Substitutions in a nanobody modelled against an RCK N-terminal domain-containing protein

The site on this RCK N-terminal domain-containing protein posed a problem of mixed chemistry. Acidic and basic side chains lay among hydrophobic patches and an exposed stretch of strand, so a binder had to cover nonpolar surface while satisfying nearby charges and backbone groups. All structures and outcomes here were computed rather than measured, with changes in binding taken from a model's assessment of each predicted interface.

Target sequence: MIAIFTVGADEIRIKQMEKIAEAWGFAGKYMDSKILLNDAKKKRFNSVLVMDQEALDDNAKMELKNLGIEIIDFRNKKVLEKKIL

Starting nanobody, numbered sequentially along the chain: QVQLQESGGGLVQAGESLRLSCAASGGTISSYGMGWFRQAPGKEREFVASISWSGDSTYAMDFVKGRFTISRDNSKNTLYLQMNSLKPEDTAVYYCAAGDFLGVMVDRSLYDYWGQGTQVTVSS

A model of the two together, with the target as the first chain:
């Protein structure tokens, strides 16, 4: 299941992120890294879609990696390939 | 522990409005994410809308966007669903749900507490 982290995204981009997440099992939506990390520690999702890598600070990225949660960049071609598959 | 009870369902005509309430007891909802689900006869229970623990974030499915508004009042330990411009296809049992998460959650398996449901019937 995939969460979306909407920091740095405008309304159009957020809607696109929601559509991608719906295709892959939409877990939840976040705009606060502390709330995201709280729910990540409770294993509420295993992937998070971000607008770009800079949307999350280095500590948040490290904590997500340590939890085994994949961080997916919205602009990464791999996200588009997963949606097609 | 937390127990949820929906109210406000009923029979209405297409185009009318209803407001559902979900009162919590046996504990506070102030640290839970919450949502509304619905189930029509012969169909699976489907996600309608969710709201974060503080109310700062919401998400609703496209089929209800612009018509349904989820809200909460933590001081009254209550969740709401304002349903406007109702259509016959909105006919279902509506369920209030809460889970041990702070954000907005779409997947029904993440919700731990459920109400008994309230019937909403929309006639054409």
């Amino acid at each position: 299941m995939i969460a979306i982290f909407t920091v740095g995204a405008d309304e159009i981009r957020i809607k696109q992120m929601e559509k991608i997440a719906e295709a892959w099992g939409f877990a939840g939506k976040y705009m606060d890294s502390k709330i995201l990390l709280n729910d990540a520690k409770k294993k509420r999702f295993n992937s998070v879609l971000v607008m770009d890598q800079e949307a999350l600070d280095d500590n948040a990225k490290m904590e997500l990696k340590n939890l085994g949660i994949e961080i997916i960049d919205f602009r990464n071609k791999k996200v588009l390939e997963k949606k097609i598959l | 522990q937390v127990q949820l009870q929906e109210s406000g369902g009923g029979l209405v005509q297409a185009g009318e409005s209803l407001r559902l309430s979900c009162a919590a007891s046996g504990g506070t909802i102030s640290s839970y994410g919450m949502g509304w689900f619905r189930q029509a006869p012969g169909k699976e229970r489907e996600f309608v809308a969710s709201i974060s623990w503080s109310g700062d974030s919401t998400y609703a499915m496209d089929f209800v966007k612009g018509r349904f508004t989820i809200s909460r009042d933590n001081s009254k330990n209550t969740l709401y669903l304002q349903m406007n411009s109702l259509k016959p296809e909105d006919t279902a049992v509506y369920y209030c749900a809460a889970g041990d998460f702070l954000g907005v959650m779409v997947d029904r398996s993440l919700y731990d507490y459920w109400g008994q449901g309230t019937q909403v019937t929309v006639s054409s």

In the starting model, the binder's CDR3 hydrogen-bonded to the backbone of target A27 and K29 and reached across to target I35, D39 and R44. CDR2 and the adjoining framework met the target helix carrying E18, K19 and E22. Each design was built on, and compared with, the current lead.

With M105L engineered into CDR3, the target was predicted to find the binder a tighter partner. Methionine had packed against target A27, Y30, D39 and R44, whereas leucine kept only A27 and R44. Binder L110 gained contact with target A27, but polar links from binder T58, Y59 and K65 were lost. The contacts did not explain the gain, although a less flexible side chain may cost less to immobilize. M105L was carried forward.

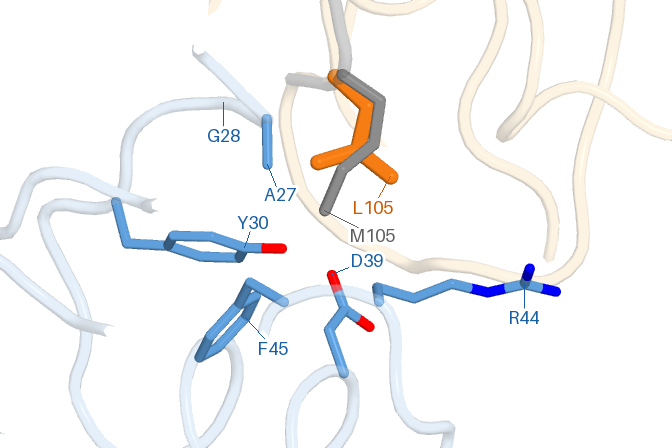
M105L near target A27, Y30, D39 and R44, with the old side chain gray, the new one orange and target residues blue. Each close-up shows one of several predicted models, with close polar atoms joined by dashes; the text follows the consensus of the predictions, so the two can differ.

In simulations of the complex, the CDR3 variant L102F was predicted to bind far less favorably than the current lead and could not be placed reliably. Leucine had rested on target N38 and made a backbone hydrogen bond to target D39. A rigid ring may have been too bulky against this helix.

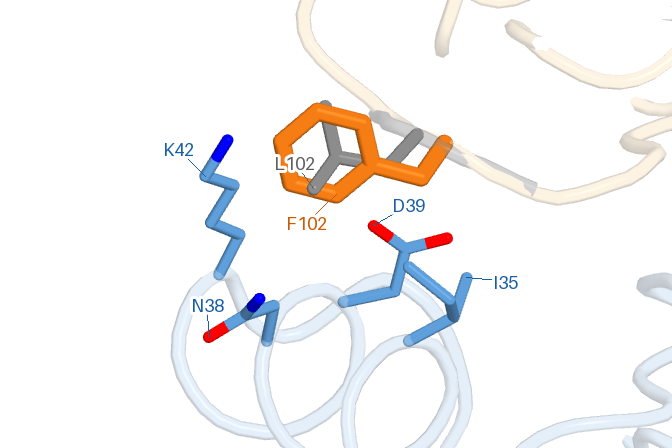
L102F with target I35, N38, D39 and K42.

L110F in CDR3 raised predicted binding. Leucine had touched target M1, A27 and R44, while phenylalanine packed on R44 alone, plausibly because an aromatic face suits arginine. Elsewhere, binder W53 and D56 met target I35 and M31, and binder T58 regained its backbone hydrogen bond to target K29. Losses included a salt bridge from binder D112 to target R44, so the benefit may not have been purely local. L110F was retained.

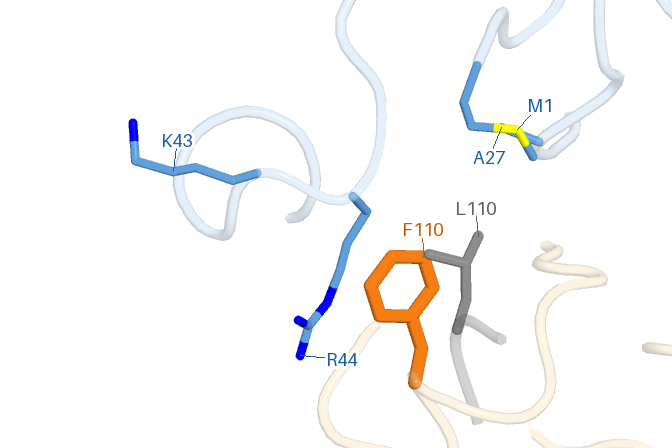
L110F with target M1, A27, K43 and R44.

The CDR3 variant G103L was classed as sharply lowering predicted affinity, and its binding mode was uncertain. Glycine had made a backbone hydrogen bond to target D39. Such a close approach probably left little room for a side chain, or required a backbone shape that glycine adopts easily.

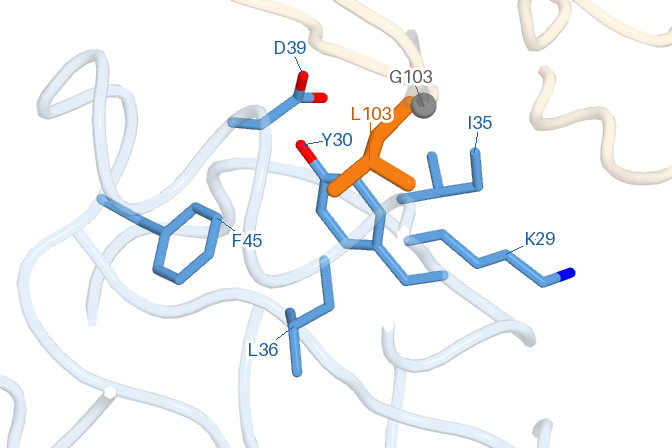
G103L laid onto the earlier design's pose, with target K29, Y30, I35 and D39.

Relative to the current lead, Y59N in CDR2 made the modelled interaction much weaker, leaving no dependable pose. Tyrosine had packed on target E18 and F26 and hydrogen-bonded to target E22. Asparagine can also form hydrogen bonds, but presumably lacked the reach and broad surface needed here.

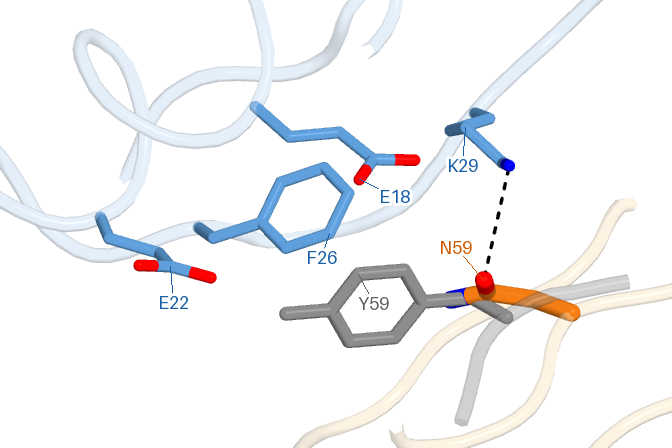
Y59N with target E18, E22, F26 and K29.

Given V104Y in CDR3, the binder was expected to fall far short of the current lead, and the complex could not be modelled with confidence. Valine had paired its backbone with that of target K29 and packed against the same residue. Its compact, branched shape favors extended backbone, and the larger tyrosine may have disturbed the pairing.

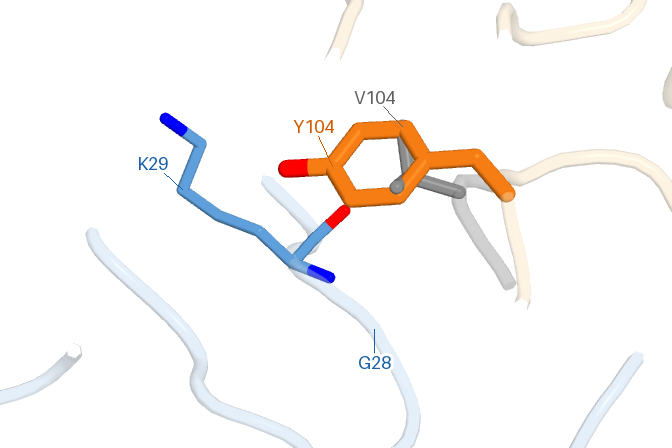
V104Y with target G28 and K29.

When S57A was introduced into CDR2, the target was predicted to hold the binder more tightly. Serine had only grazed target Y30 and M31. Alanine packed on M31, which binder D56 ceased to do. Removing a hydroxyl beside methionine may have spared the cost of stripping water from an unpaired polar group. S57A was kept.

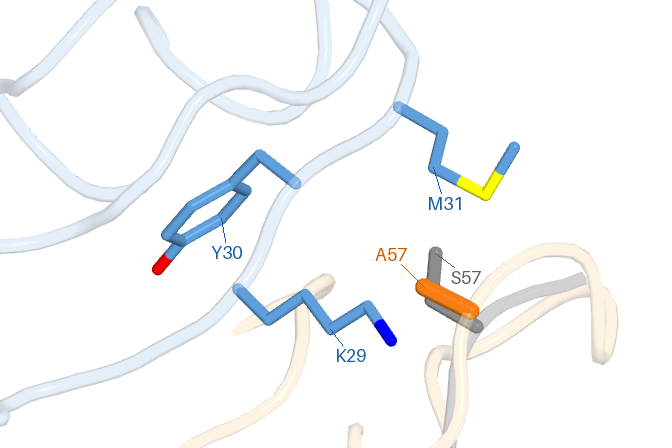
S57A with target K29, Y30 and M31.

Simulated with the target, the CDR2 variant W53V was predicted to bind more favorably than the current lead. Tryptophan had packed on target I35, which valine scarcely reached. Binder A57 shifted from target M31 to K29, and binder D56 came close to the like-charged target D32. These contacts offered no clear explanation, though losing bulk may have let the loop settle differently. This design became the current lead.

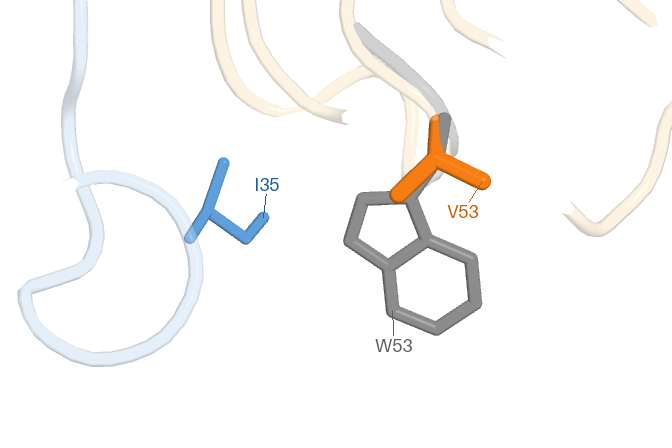
W53V with target I35.

L102N in CDR3 brought predicted binding down. Leucine by then packed on both target I35 and N38. Asparagine preserved the backbone hydrogen bond to target D39 but lost that packing, suggesting that nonpolar surface mattered in addition to size.

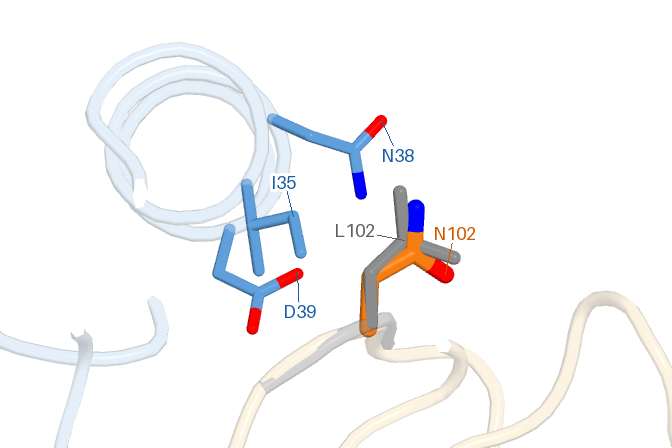
L102N with target I35, N38 and D39.

V104Y, applied to the updated lead, was classed as strongly lowering expected affinity, again without a trustworthy pose. The intervening CDR2 substitutions had apparently not made tyrosine an acceptable replacement for the valine lying against target K29.

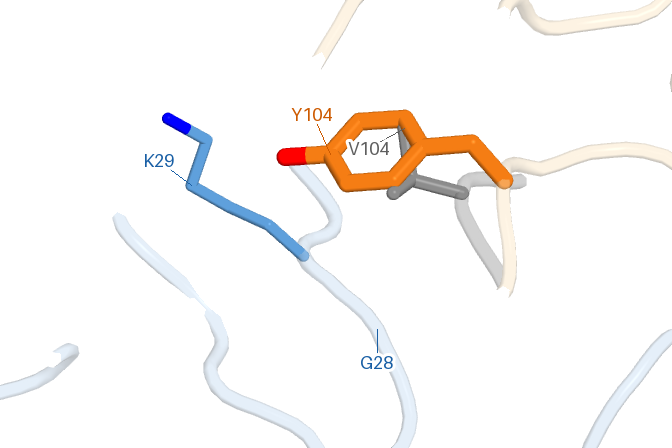
V104Y with target G28 and K29.

Compared with the current lead, L102D made the computed interaction much weaker. Like leucine, aspartate packed on target I35 and kept the backbone bond to target D39, and it also hydrogen-bonded to target N38. However, it placed a negative charge beside D39. Repulsion and the cost of partly burying a carboxylate probably outweighed the new bond.

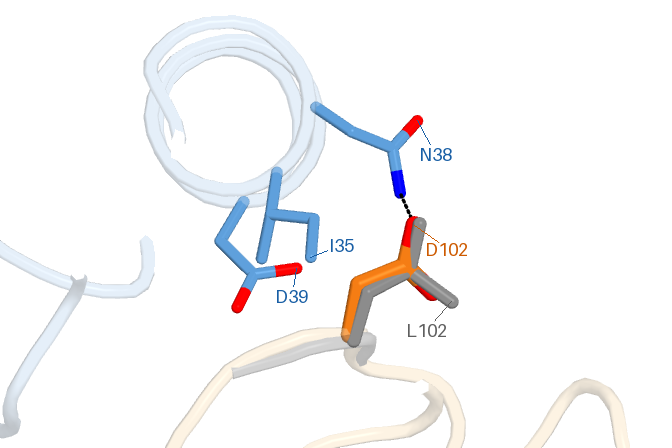
L102D with target I35, N38 and D39.

Given Y59I, the variant was expected to trail the current lead by a wide margin. Isoleucine maintained packing on target F26 but lost tyrosine's contact with target E18 and its hydrogen bond to target E22. Binder V106 also came away from F26. Hydrophobicity alone appeared insufficient at this position.

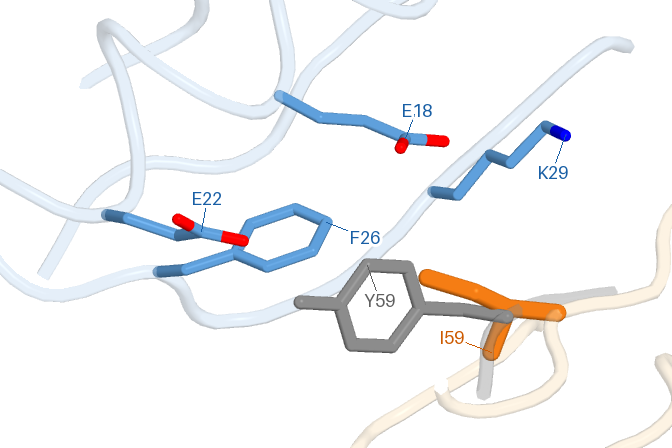
Y59I with target E18, E22, F26 and K29.

With G103L engineered into the updated lead, the target was predicted to find it a far looser partner. No reliable arrangement emerged, consistent with a continued need for glycine where CDR3 approached target D39.

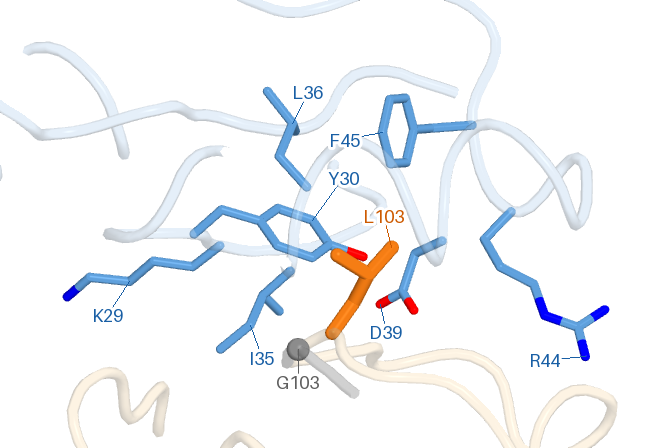
G103L laid onto the earlier design's pose, with target Y30, I35, D39 and R44.

In the simulated complex, Y59M was expected to bind less favorably than the current lead. Methionine also packed on target F26 without replacing the contacts to target E18 and E22. Its predicted penalty was smaller than that of isoleucine or asparagine, which may have reflected a longer, more adaptable side chain.

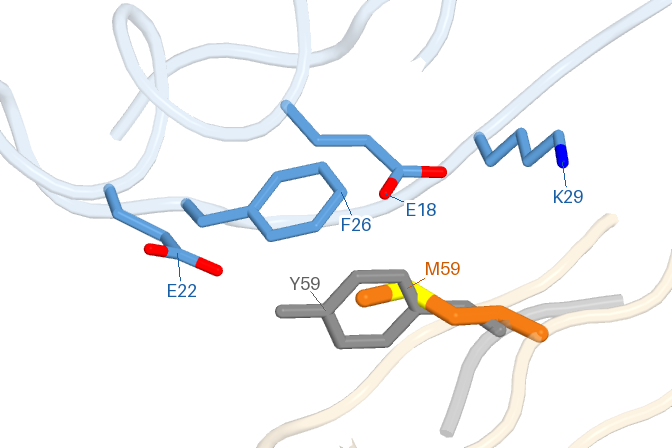
Y59M with target E18, E22, F26 and K29.

V106F in CDR3 reduced modelled binding. Phenylalanine kept valine's packing on target F26 and A27 and its backbone pairing with A27, and additionally reached target G28. However, binder D62 lost its salt bridge to target K19, so the ring may have gained local contact by displacing another part of the interface.

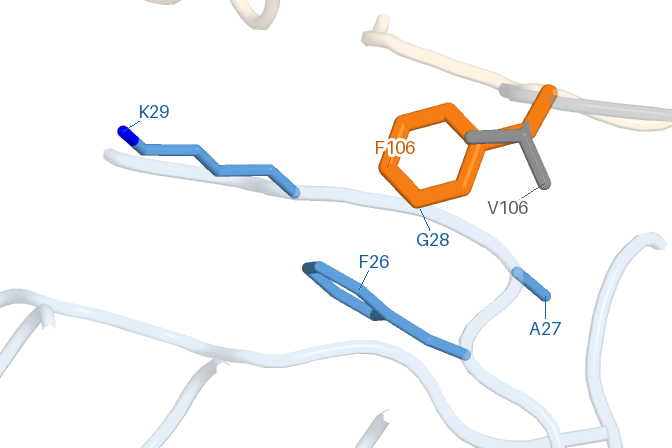
V106F with target F26, A27, G28 and K29.

Variant V104E was classed as greatly lowering predicted affinity. Glutamate kept the backbone pairing with target K29 and replaced valine's packing with a salt bridge. Binder D62 gained a bridge to target K15, but binder A57 left target K29 and binder Y59 lost its hydrogen bond to target E22. The added charge pairs seemingly could not compensate, and, as with tyrosine, valine's compact fit may have been missed.

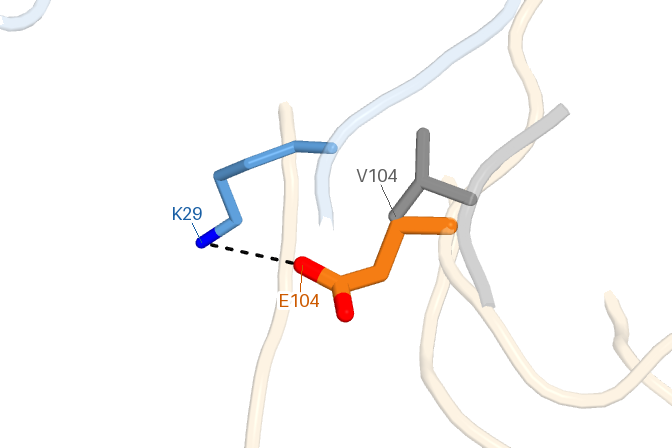
V104E with target K29.

The best design overall was W53V/S57A/M105L/L110F. It was predicted to bind far better than the starting nanobody, and its interface was modelled with confidence.

Final sequence: QVQLQESGGGLVQAGESLRLSCAASGGTISSYGMGWFRQAPGKEREFVASISVSGDATYAMDFVKGRFTISRDNSKNTLYLQMNSLKPEDTAVYYCAAGDFLGVLVDRSFYDYWGQGTQVTVSS

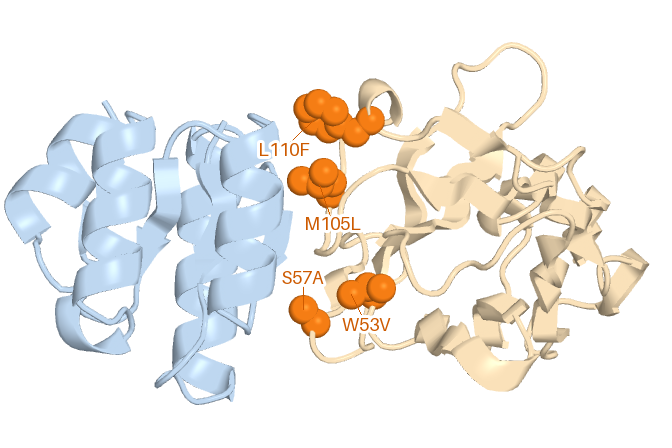
The whole final complex, with the target pale blue, the binder pale orange and side chains that differ from the start as orange spheres.

Taken together, the predictions favored a binder that paired its backbone with target A27 and K29 through compact valines at 106 and 104, kept glycine at 103 beside target D39, and laid leucine 102 against target I35 and N38. Tyrosine was preferred at binder position 59, combining packing on target E18 and F26 with a hydrogen bond to target E22. Binder L105 and F110 suited target R44, and small nonpolar residues were favored at binder positions 53 and 57. Salt bridges from binder D62, K65 and D100 to target K19, E18 and K42 completed the interface, though these positions were not varied. The predictions argued against extra bulk at binder positions 102, 103, 104 and 106, polar or acidic replacements at 102, and trading the packing of valine 104 for a salt bridge.